Notes on an antibody Fv modelled against a Nitrosospira WYL domain

An arginine on a target loop is the most distinctive residue of this site, held by acidic and aromatic side chains of the antibody. The target is a WYL domain-containing protein from an unclassified Nitrosospira, and the sequence used may be just one domain of it. All structures and outcomes here are computed predictions, unverified by measurement.

Target sequence: MFETIKQKNRTGPVPRRTDLETTLCEAIRSKTRIRLHYKNEGHFRTFEPYIIYESAGRILVAGVQIKDDSRTLSTSGWREFEVDWVNTILRIRETFRPDPEFSPFKAKFGTNVICVVDRI

Starting Fv: VH: QVQLVQSGPEVKKPGTSMKISCKASGFTFGDYDMQWVRQARGQRLEWIGWISRDGDETNYAQKFQERVTITRDMSTSTAYMELSSLRSEDTAVYYCAAENYLYNSADYWGQGTLVTVSS VL: DIQMTQSPSSLSASVGDRVTITCRASQSITVNLNWYQQKPGRAPKLLIYAANSLQSGVPSRFSGSGSGTDFTLTISSLQPEDFATYYCQQAYSFSLTFGQGTKLEIK

This is the structural model for those sequences.
Amino acid sequence: MFETIKQKNRTGPVPRRTDLETTLCEAIRSKTRIRLHYKNEGHFRTFEPYIIYESAGRILVAGVQIKDDSRTLSTSGWREFEVDWVNTILRIRETFRPDPEFSPFKAKFGTNVICVVDRI
Amino acid sequence: QVQLVQSGPEVKKPGTSMKISCKASGFTFGDYDMQWVRQARGQRLEWIGWISRDGDETNYAQKFQERVTITRDMSTSTAYMELSSLRSEDTAVYYCAAENYLYNSADYWGQGTLVTVSS
Amino acid sequence: DIQMTQSPSSLSASVGDRVTITCRASQSITVNLNWYQQKPGRAPKLLIYAANSLQSGVPSRFSGSGSGTDFTLTISSLQPEDFATYYCQQAYSFSLTFGQGTKLEIK
Repeated sequence: MFETIKQKNRTGPVPRRTDLETTLCEAIRSKTRIRLHYKNEGHFRTFEPYIIYESAGRILVAGVQIKDDSRTLSTSGWREFEVDWVNTILRIRETFRPDPEFSPFKAKFGTNVICVVDRI
Repeated sequence: QVQLVQSGPEVKKPGTSMKISCKASGFTFGDYDMQWVRQARGQRLEWIGWISRDGDETNYAQKFQERVTITRDMSTSTAYMELSSLRSEDTAVYYCAAENYLYNSADYWGQGTLVTVSS
Repeated sequence: DIQMTQSPSSLSASVGDRVTITCRASQSITVNLNWYQQKPGRAPKLLIYAANSLQSGVPSRFSGSGSGTDFTLTISSLQPEDFATYYCQQAYSFSLTFGQGTKLEIK
């Protein structure tokens, strides 16, 4: 009941978390790893952010997760996070080399790219 | 037992150089960035610079940029800081610290090395 | 560089008092804020990392809060061994900075 109301389609403007977008864009431009808390999780994920884009009225950040601190097994791979569900960002001074197979021109990103990693 | 052990005190003349060693034991050296901080008598902590955990990158505070070199030797688990063109205002206690790369927190500190610069 | 401003510069307090020290950053540092304690003639000691996480071996009377630009260190019931100088440090940028310190003295 209450959960389905949260997940209904939006019909109005999305309140943007421009503070988080700015922090994520800084990390994208500098190719810097971050650690984040997502939703109500009580642990960090280590993440390499590649792109922020809008899809269906939501702002998404996509990139490579390196580690989920809640798990003992490797949990690396591509992930997407809804920016307004990101609670905490801890920036770390680790850089990454973007995956050469990454393409910002895939259909899922559309024309509403807010910030994207430079390939060089 | 976690330790960062720094080389002993030095007395130096203006215009010379000094180099401090910082030997780590009891933890995985390659998981830590190494930073250097100094403190003159009765003064605040002053950040000098750091070297990344793999040794590939350094960053120095602007005021030290032309005079400081920070290095590390992974085979001996030792970090070094060299400061050239010494002046009397460089008289301070110099600390090394091991920074946890997952939190950017200085978990471990050396005992400090007093460097006195006098003519 | 990101400027870190601590307040107050010094304070006097009695054993058992609740003590609050603040730290303000000149720009957002998210939660990349550490607190250190330093006693005279000794190296600093990490108390709090990531704004609110207690370092192993640090008494639970120490706590941290804040995010963005405004941060607080609290000692809930001051003990004799807590008289020291306290420093905040931002670790957000590649160029780290310390606050100027807060000297906590016995009254």

Numbering is sequential along each chain, with no antibody scheme applied. Antibody residues are marked VH or VL, and unmarked residues belong to the target.

The arginine is Arg93. It forms salt bridges with VH Asp33 and VH Glu99 and rests against VH Trp50 and VL Phe94. CDR-H3 also reaches Arg35 and Phe44, while CDR-L1 lies along the strand from Thr88 to Arg91. Each step is compared with the parent sequence, meaning the best design so far.

Step 1. If you make VH L102I, in CDR-H3, predicted binding drops sharply. The parent's leucine lies against Arg35 and hydrogen-bonds to it through its backbone. With isoleucine, the complex cannot be placed reliably. The two side chains are equal in size and similarly nonpolar, so shape may matter here, though the contacts do not reveal how. The leucine stays.

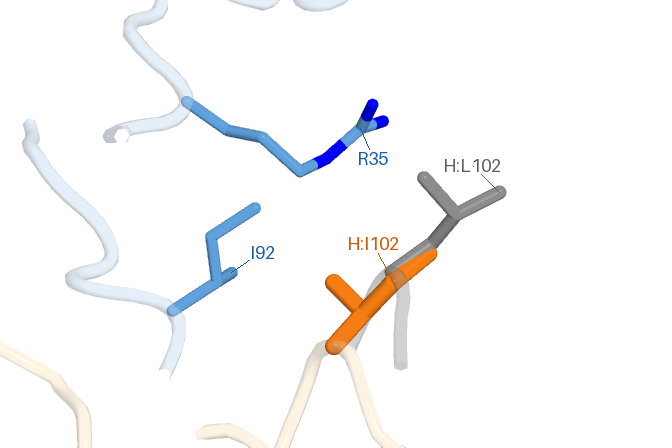
VH L102I near Arg35 and Ile92, with the old side chain in gray, the new one in orange and target residues in blue. These views use one predicted model apiece and draw its polar contacts as dashes; the text goes by what most predictions agree on, which may be fewer bonds.

Step 2. In the event of VH W50H together with VH L102F, affinity will probably fall a long way. No dependable binding mode emerges. Histidine offers a smaller, more polar ring than the CDR-H2 tryptophan that covers Arg93, and phenylalanine brings a rigid ring to the place beside Arg35. Either could be responsible, and neither is kept.

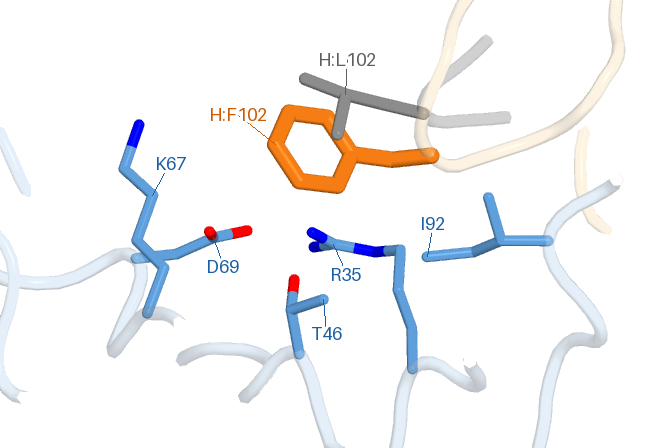
VH L102F with Arg35, Thr46, Lys67, Asp69 and Ile92.

Step 3. As for VH D31E, predicted binding is essentially unaffected. Neither acid makes a lasting contact with the target from this CDR-H1 position. The substitution preserves the charge and adds a methylene that apparently has nothing to reach. The parent sequence stands.

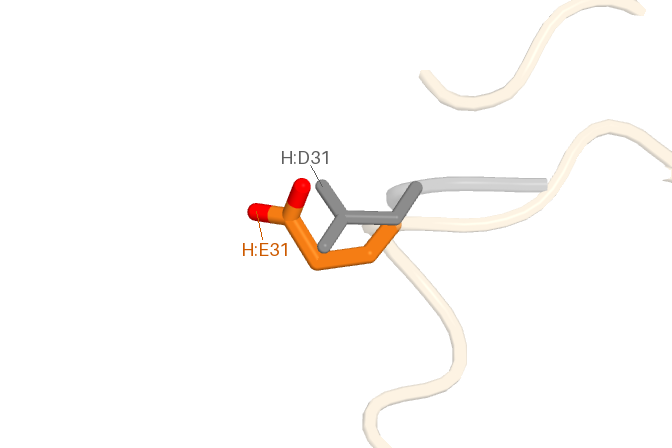
VH D31E, with no target residue close enough to draw.

Step 4. If you make VL T30I, in CDR-L1, modelled binding stays put. Threonine touches Thr23 and hydrogen-bonds to the backbone of Ile89. Isoleucine gives up that bond but lies against Thr23, Ile89, Leu90 and Arg91. The wider packing may offset the lost hydroxyl, or the bond may be worth little. Threonine is retained.

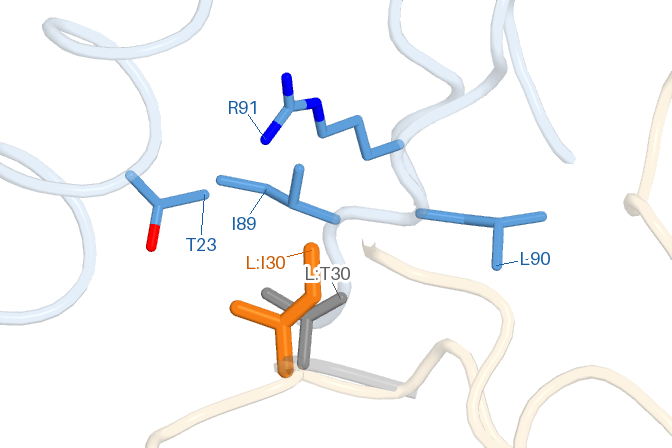
VL T30I with Thr23, Ile89, Leu90 and Arg91.

Step 5. With VH Y103D and VH N104D together, affinity is expected to decrease greatly. In the parent, the tyrosine hydrogen-bonds to Arg35 and covers Phe44 and Leu90, while the asparagine bonds to the Arg91 backbone and touches Arg93. The variant has no well-defined placement. Acids might seem suited to an arginine-rich site, but they are costly to bury against nonpolar groups, which may be the trouble. Their separate effects are unknown, and both are discarded.

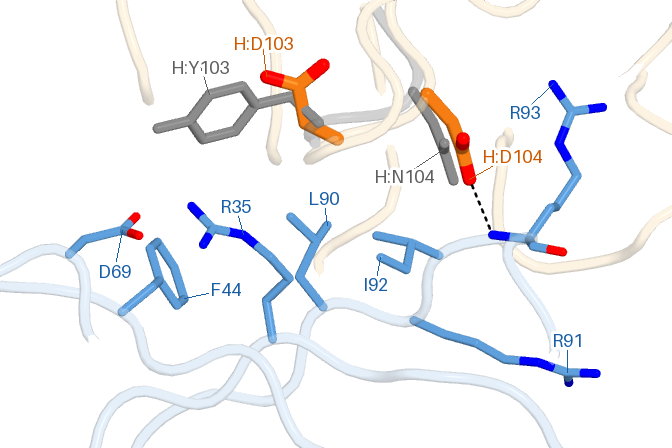
VH Y103D and VH N104D with Arg35, Phe44, Asp69 and the stretch from Leu90 to Arg93.

Step 6. On the matter of VH R53N, predicted binding suffers badly. This CDR-H2 arginine forms a salt bridge with Glu94, although it also sits near the like charge of Arg33. Short, neutral asparagine cannot make that bridge, and the model no longer settles on a complex. The attraction to Glu94 seems to outweigh any repulsion, so arginine remains.

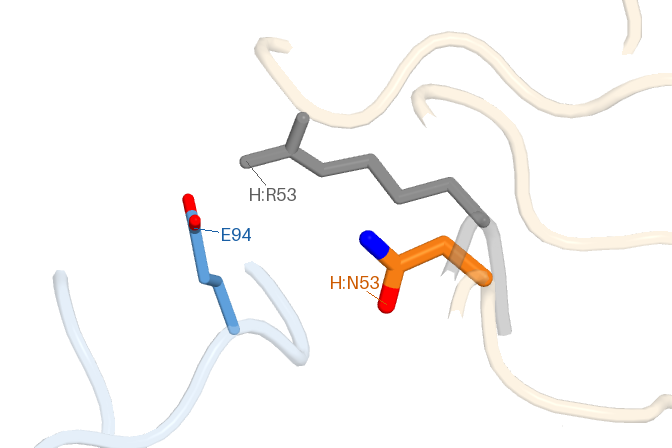
VH R53N beside Glu94.

Step 7. If you make VH Y103F, computed binding holds level. Removing the hydroxyl removes the hydrogen bond to Arg35, while the ring still meets Phe44 and Leu90. This suggests that the ring is the useful part of the residue. The parent sequence keeps its tyrosine.

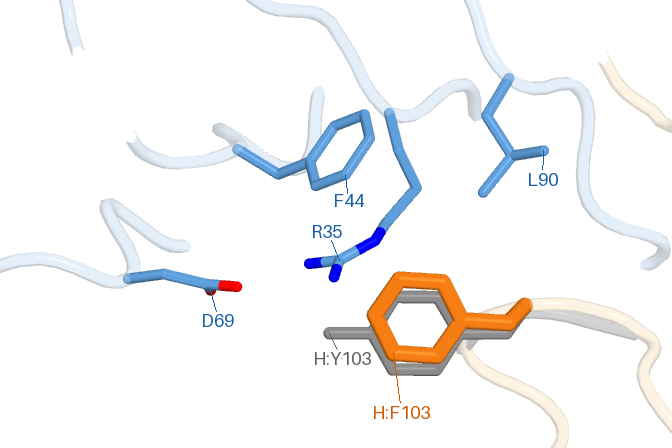
VH Y103F with Arg35, Phe44, Asp69 and Leu90.

Step 8. In the event of VL T30V, affinity will probably stay where it is. Valine has nearly the shape of threonine and touches Ile89, without the hydrogen bond or the Thr23 contact. It breaks even with less packing than isoleucine had, so the hydroxyl probably contributes little overall. The substitution is not adopted.

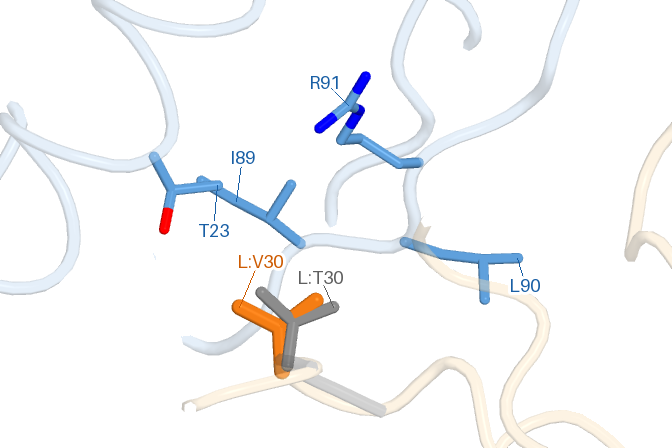
VL T30V with Thr23, Ile89, Leu90 and Arg91.

Step 9. As for VH L102Y, predicted binding is much weaker. No trustworthy arrangement replaces the one in which leucine meets Arg35. Aromatic rings often pair well with arginine, but this position may lack room for one, which would also fit step 2. Bulk cannot explain the isoleucine result, so the preference seems to involve leucine's particular shape. Leucine stays.

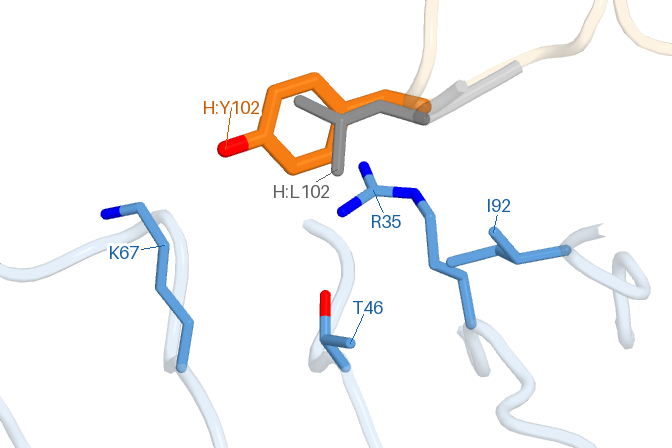
VH L102Y with Arg35, Thr46, Lys67 and Ile92.

Step 10. If you make VH N104M, predicted binding goes up. Asparagine's hydrogen bond to the Arg91 backbone disappears, and methionine lies against Ile92 as well as Arg93. A flexible, nonpolar chain plausibly suits this spot better than a short amide. Elsewhere, VH Arg53 is no longer close to Arg33, which may help, and VH Tyr103 loses the bond to Arg35 that looked dispensable in step 7. This variant becomes the parent sequence.

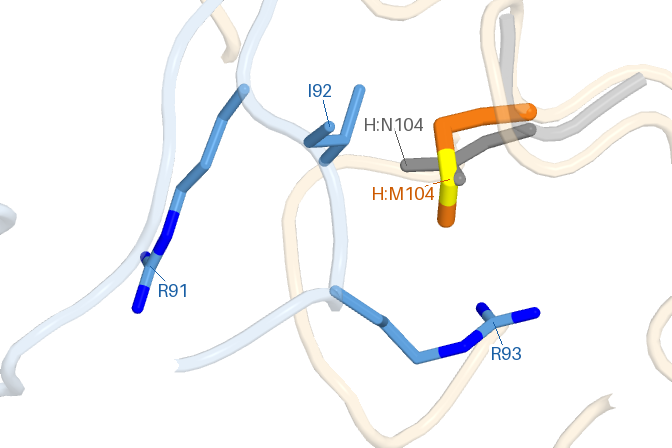
VH N104M with Arg91, Ile92 and Arg93.

Step 11. With VL T30S and VL N32F together, affinity will probably decrease steeply. The model cannot position this variant with any certainty. Serine keeps a hydroxyl, whereas phenylalanine replaces a small amide that fits against Leu90 and Arg91 and hydrogen-bonds to the Arg91 backbone. Given the tolerance seen at VL position 30, the ring is the likelier cause, but it is not tested alone. Both substitutions are dropped.

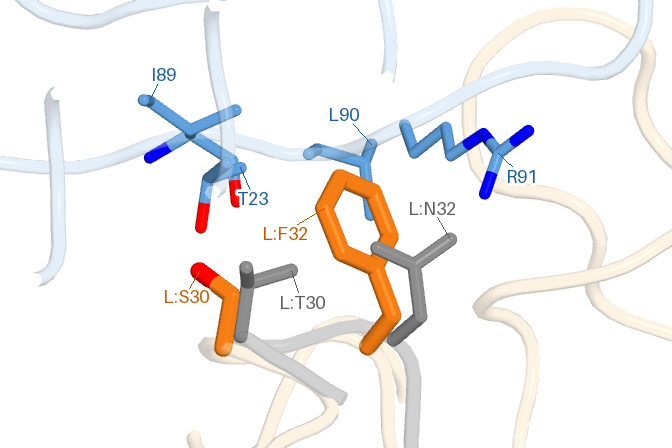
VL T30S and VL N32F, overlaid on the parent's pose, with Thr23, Ile89, Leu90 and Arg91.

Step 12. On the matter of VL N32D, modelled binding suffers heavily. Aspartate matches asparagine in size, yet no convincing complex forms. It adds a charge beside Leu90 and, like phenylalanine, has no side-chain hydrogen-bond donor. If the amide donates to the Arg91 carbonyl, losing that bond would fit both results. Asparagine is kept.

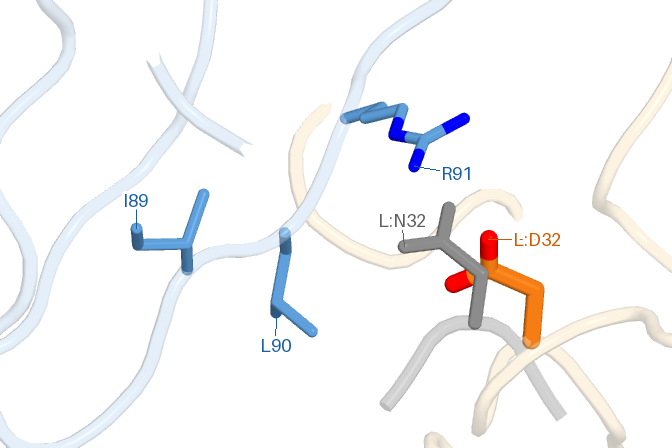
VL N32D with Ile89, Leu90 and Arg91.

Step 13. If you make VL A91T, in CDR-L3, computed binding goes up. Alanine only grazes the target's Arg91, and threonine has no persistent target contact, so the contacts do not explain the gain. An effect on the antibody's own loop packing is possible. The threonine joins the parent sequence.

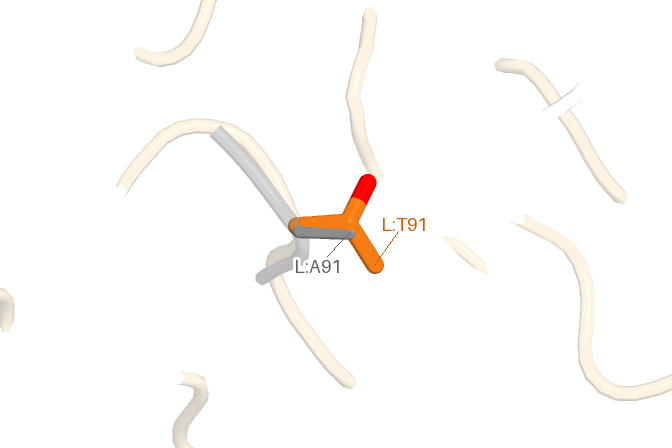
VL A91T, with no target residue within drawing range.

Step 14. In the event of VH R53K plus VL Y92N, affinity is expected to decrease. Lysine keeps the positive charge but hardly reaches Glu94, and the salt bridge is gone. In CDR-L3, asparagine loses the tyrosine's hydrogen bond to Glu26 and most of its contact with Arg91. A new backbone-to-backbone bond between VL Val31 and Ile89 does not make up the difference. Both replacements shorten a side chain that reached a glutamate, so either may contribute. Neither is carried forward.

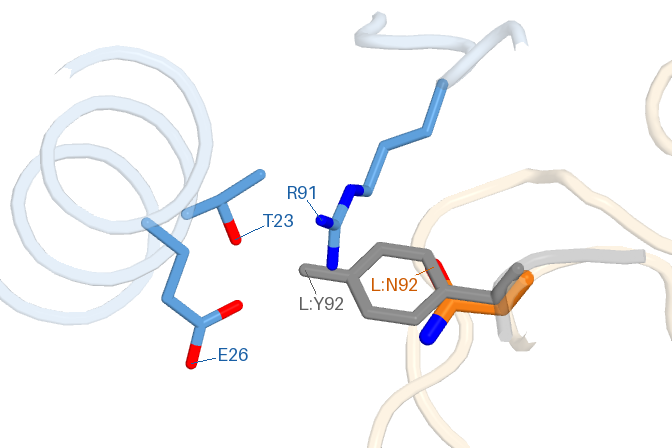
VL Y92N with Thr23, Glu26 and Arg91.

Step 15. As for VH L102T combined with VL A50M, predicted binding declines. Threonine preserves both the backbone hydrogen bond and the packing at Arg35, so branching near the backbone, which it shares with isoleucine, does not by itself prevent docking. In CDR-L2, alanine just brushes Leu90, whereas methionine lies against Leu90 and Phe44. Meanwhile VH Tyr103 loses Phe44. Methionine may be displacing that ring, or threonine may fill leucine's place poorly. The parent sequence is unchanged.

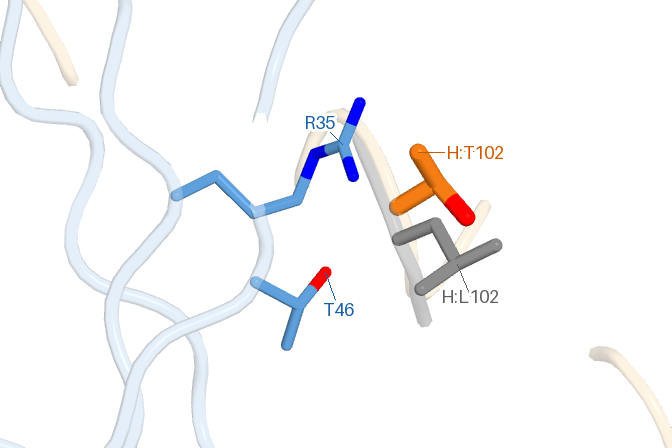
VH L102T with Arg35 and Thr46.

Step 16. If you make VH E57R and VL V31I together, predicted binding goes up. The CDR-H2 glutamate has no regular partner on the target, while arginine hydrogen-bonds to the backbone of Arg93. In CDR-L1, isoleucine keeps valine's contacts with Thr88 and Leu90 and extends to Phe44 and Ile89. VL Tyr92 also gains contact with Thr23 and a backbone hydrogen bond to Arg91. A long donor and a fuller nonpolar fit are both plausible benefits, but the credit cannot be divided. Both enter the parent sequence.

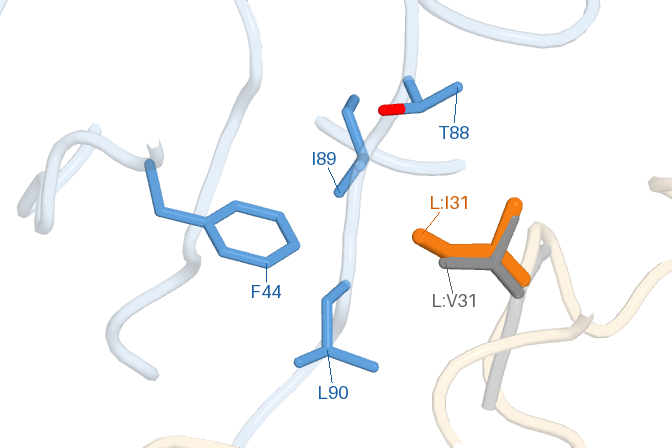
VL V31I with Phe44, Thr88, Ile89 and Leu90.

Step 17. With VL I31P, affinity will probably decrease. Proline still touches Ile89 and Leu90 but leaves Phe44 and Thr88. Neighbouring VL Thr30 also loses Thr23 and its bond to the Ile89 backbone. Proline has less reach, lacks a backbone NH and constrains the loop, so it may be unsettling the way CDR-L1 meets the strand. Isoleucine is retained.

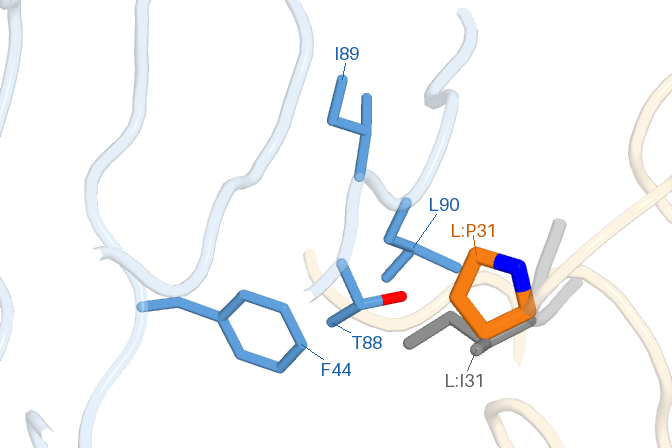
VL I31P with Phe44, Thr88, Ile89 and Leu90.

The best design overall comes from step 16 and carries VH E57R, VH N104M, VL V31I and VL A91T. It is predicted to bind far better than the starting Fv, with a confidently modelled interface.

Final Fv: VH: QVQLVQSGPEVKKPGTSMKISCKASGFTFGDYDMQWVRQARGQRLEWIGWISRDGDRTNYAQKFQERVTITRDMSTSTAYMELSSLRSEDTAVYYCAAENYLYMSADYWGQGTLVTVSS VL: DIQMTQSPSSLSASVGDRVTITCRASQSITINLNWYQQKPGRAPKLLIYAANSLQSGVPSRFSGSGSGTDFTLTISSLQPEDFATYYCQQTYSFSLTFGQGTKLEIK

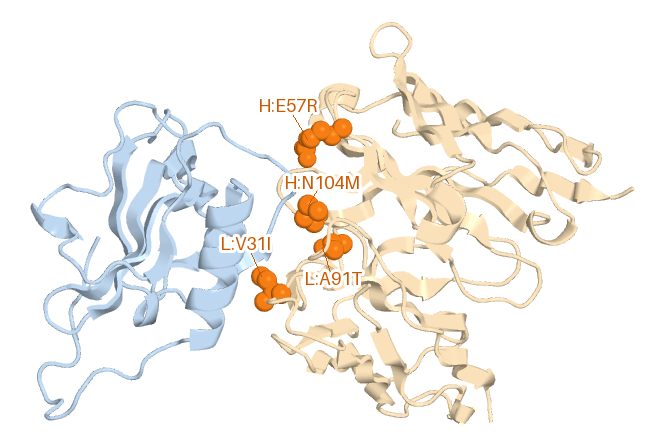
The whole final complex, with the target in pale blue, the Fv in pale orange and side chains that differ from the start as orange spheres.

The predictions favor a binder that follows the target from Thr88 to Glu94. Arg93 stays enclosed by the acids VH Asp33 and VH Glu99 and the rings of VH Trp50 and VL Phe94, though none of these is varied alone. Around it, the model prefers arginine at VH 53 for Glu94 and flexible, nonpolar methionine at VH 104 for Ile92 and Arg93. Arg35 is best met by leucine at VH 102, Phe44 by an aromatic ring at VH 103, and the Arg91 backbone by a neutral amide at VL 32. Arginine at VH 57 and isoleucine at VL 31 are favored as a pair, and threonine at VL 91 for reasons that remain unclear. VL Tyr92, which spans Thr23, Glu26 and Arg91, also looks worth keeping.

VH 31, VL 30 and the hydroxyl of VH Tyr103 appear to allow some freedom. The predictions argue against isoleucine or tyrosine at VH 102, paired acids at VH 103 and 104, aspartate at VL 32, proline at VL 31, and giving up the salt bridge to Glu94.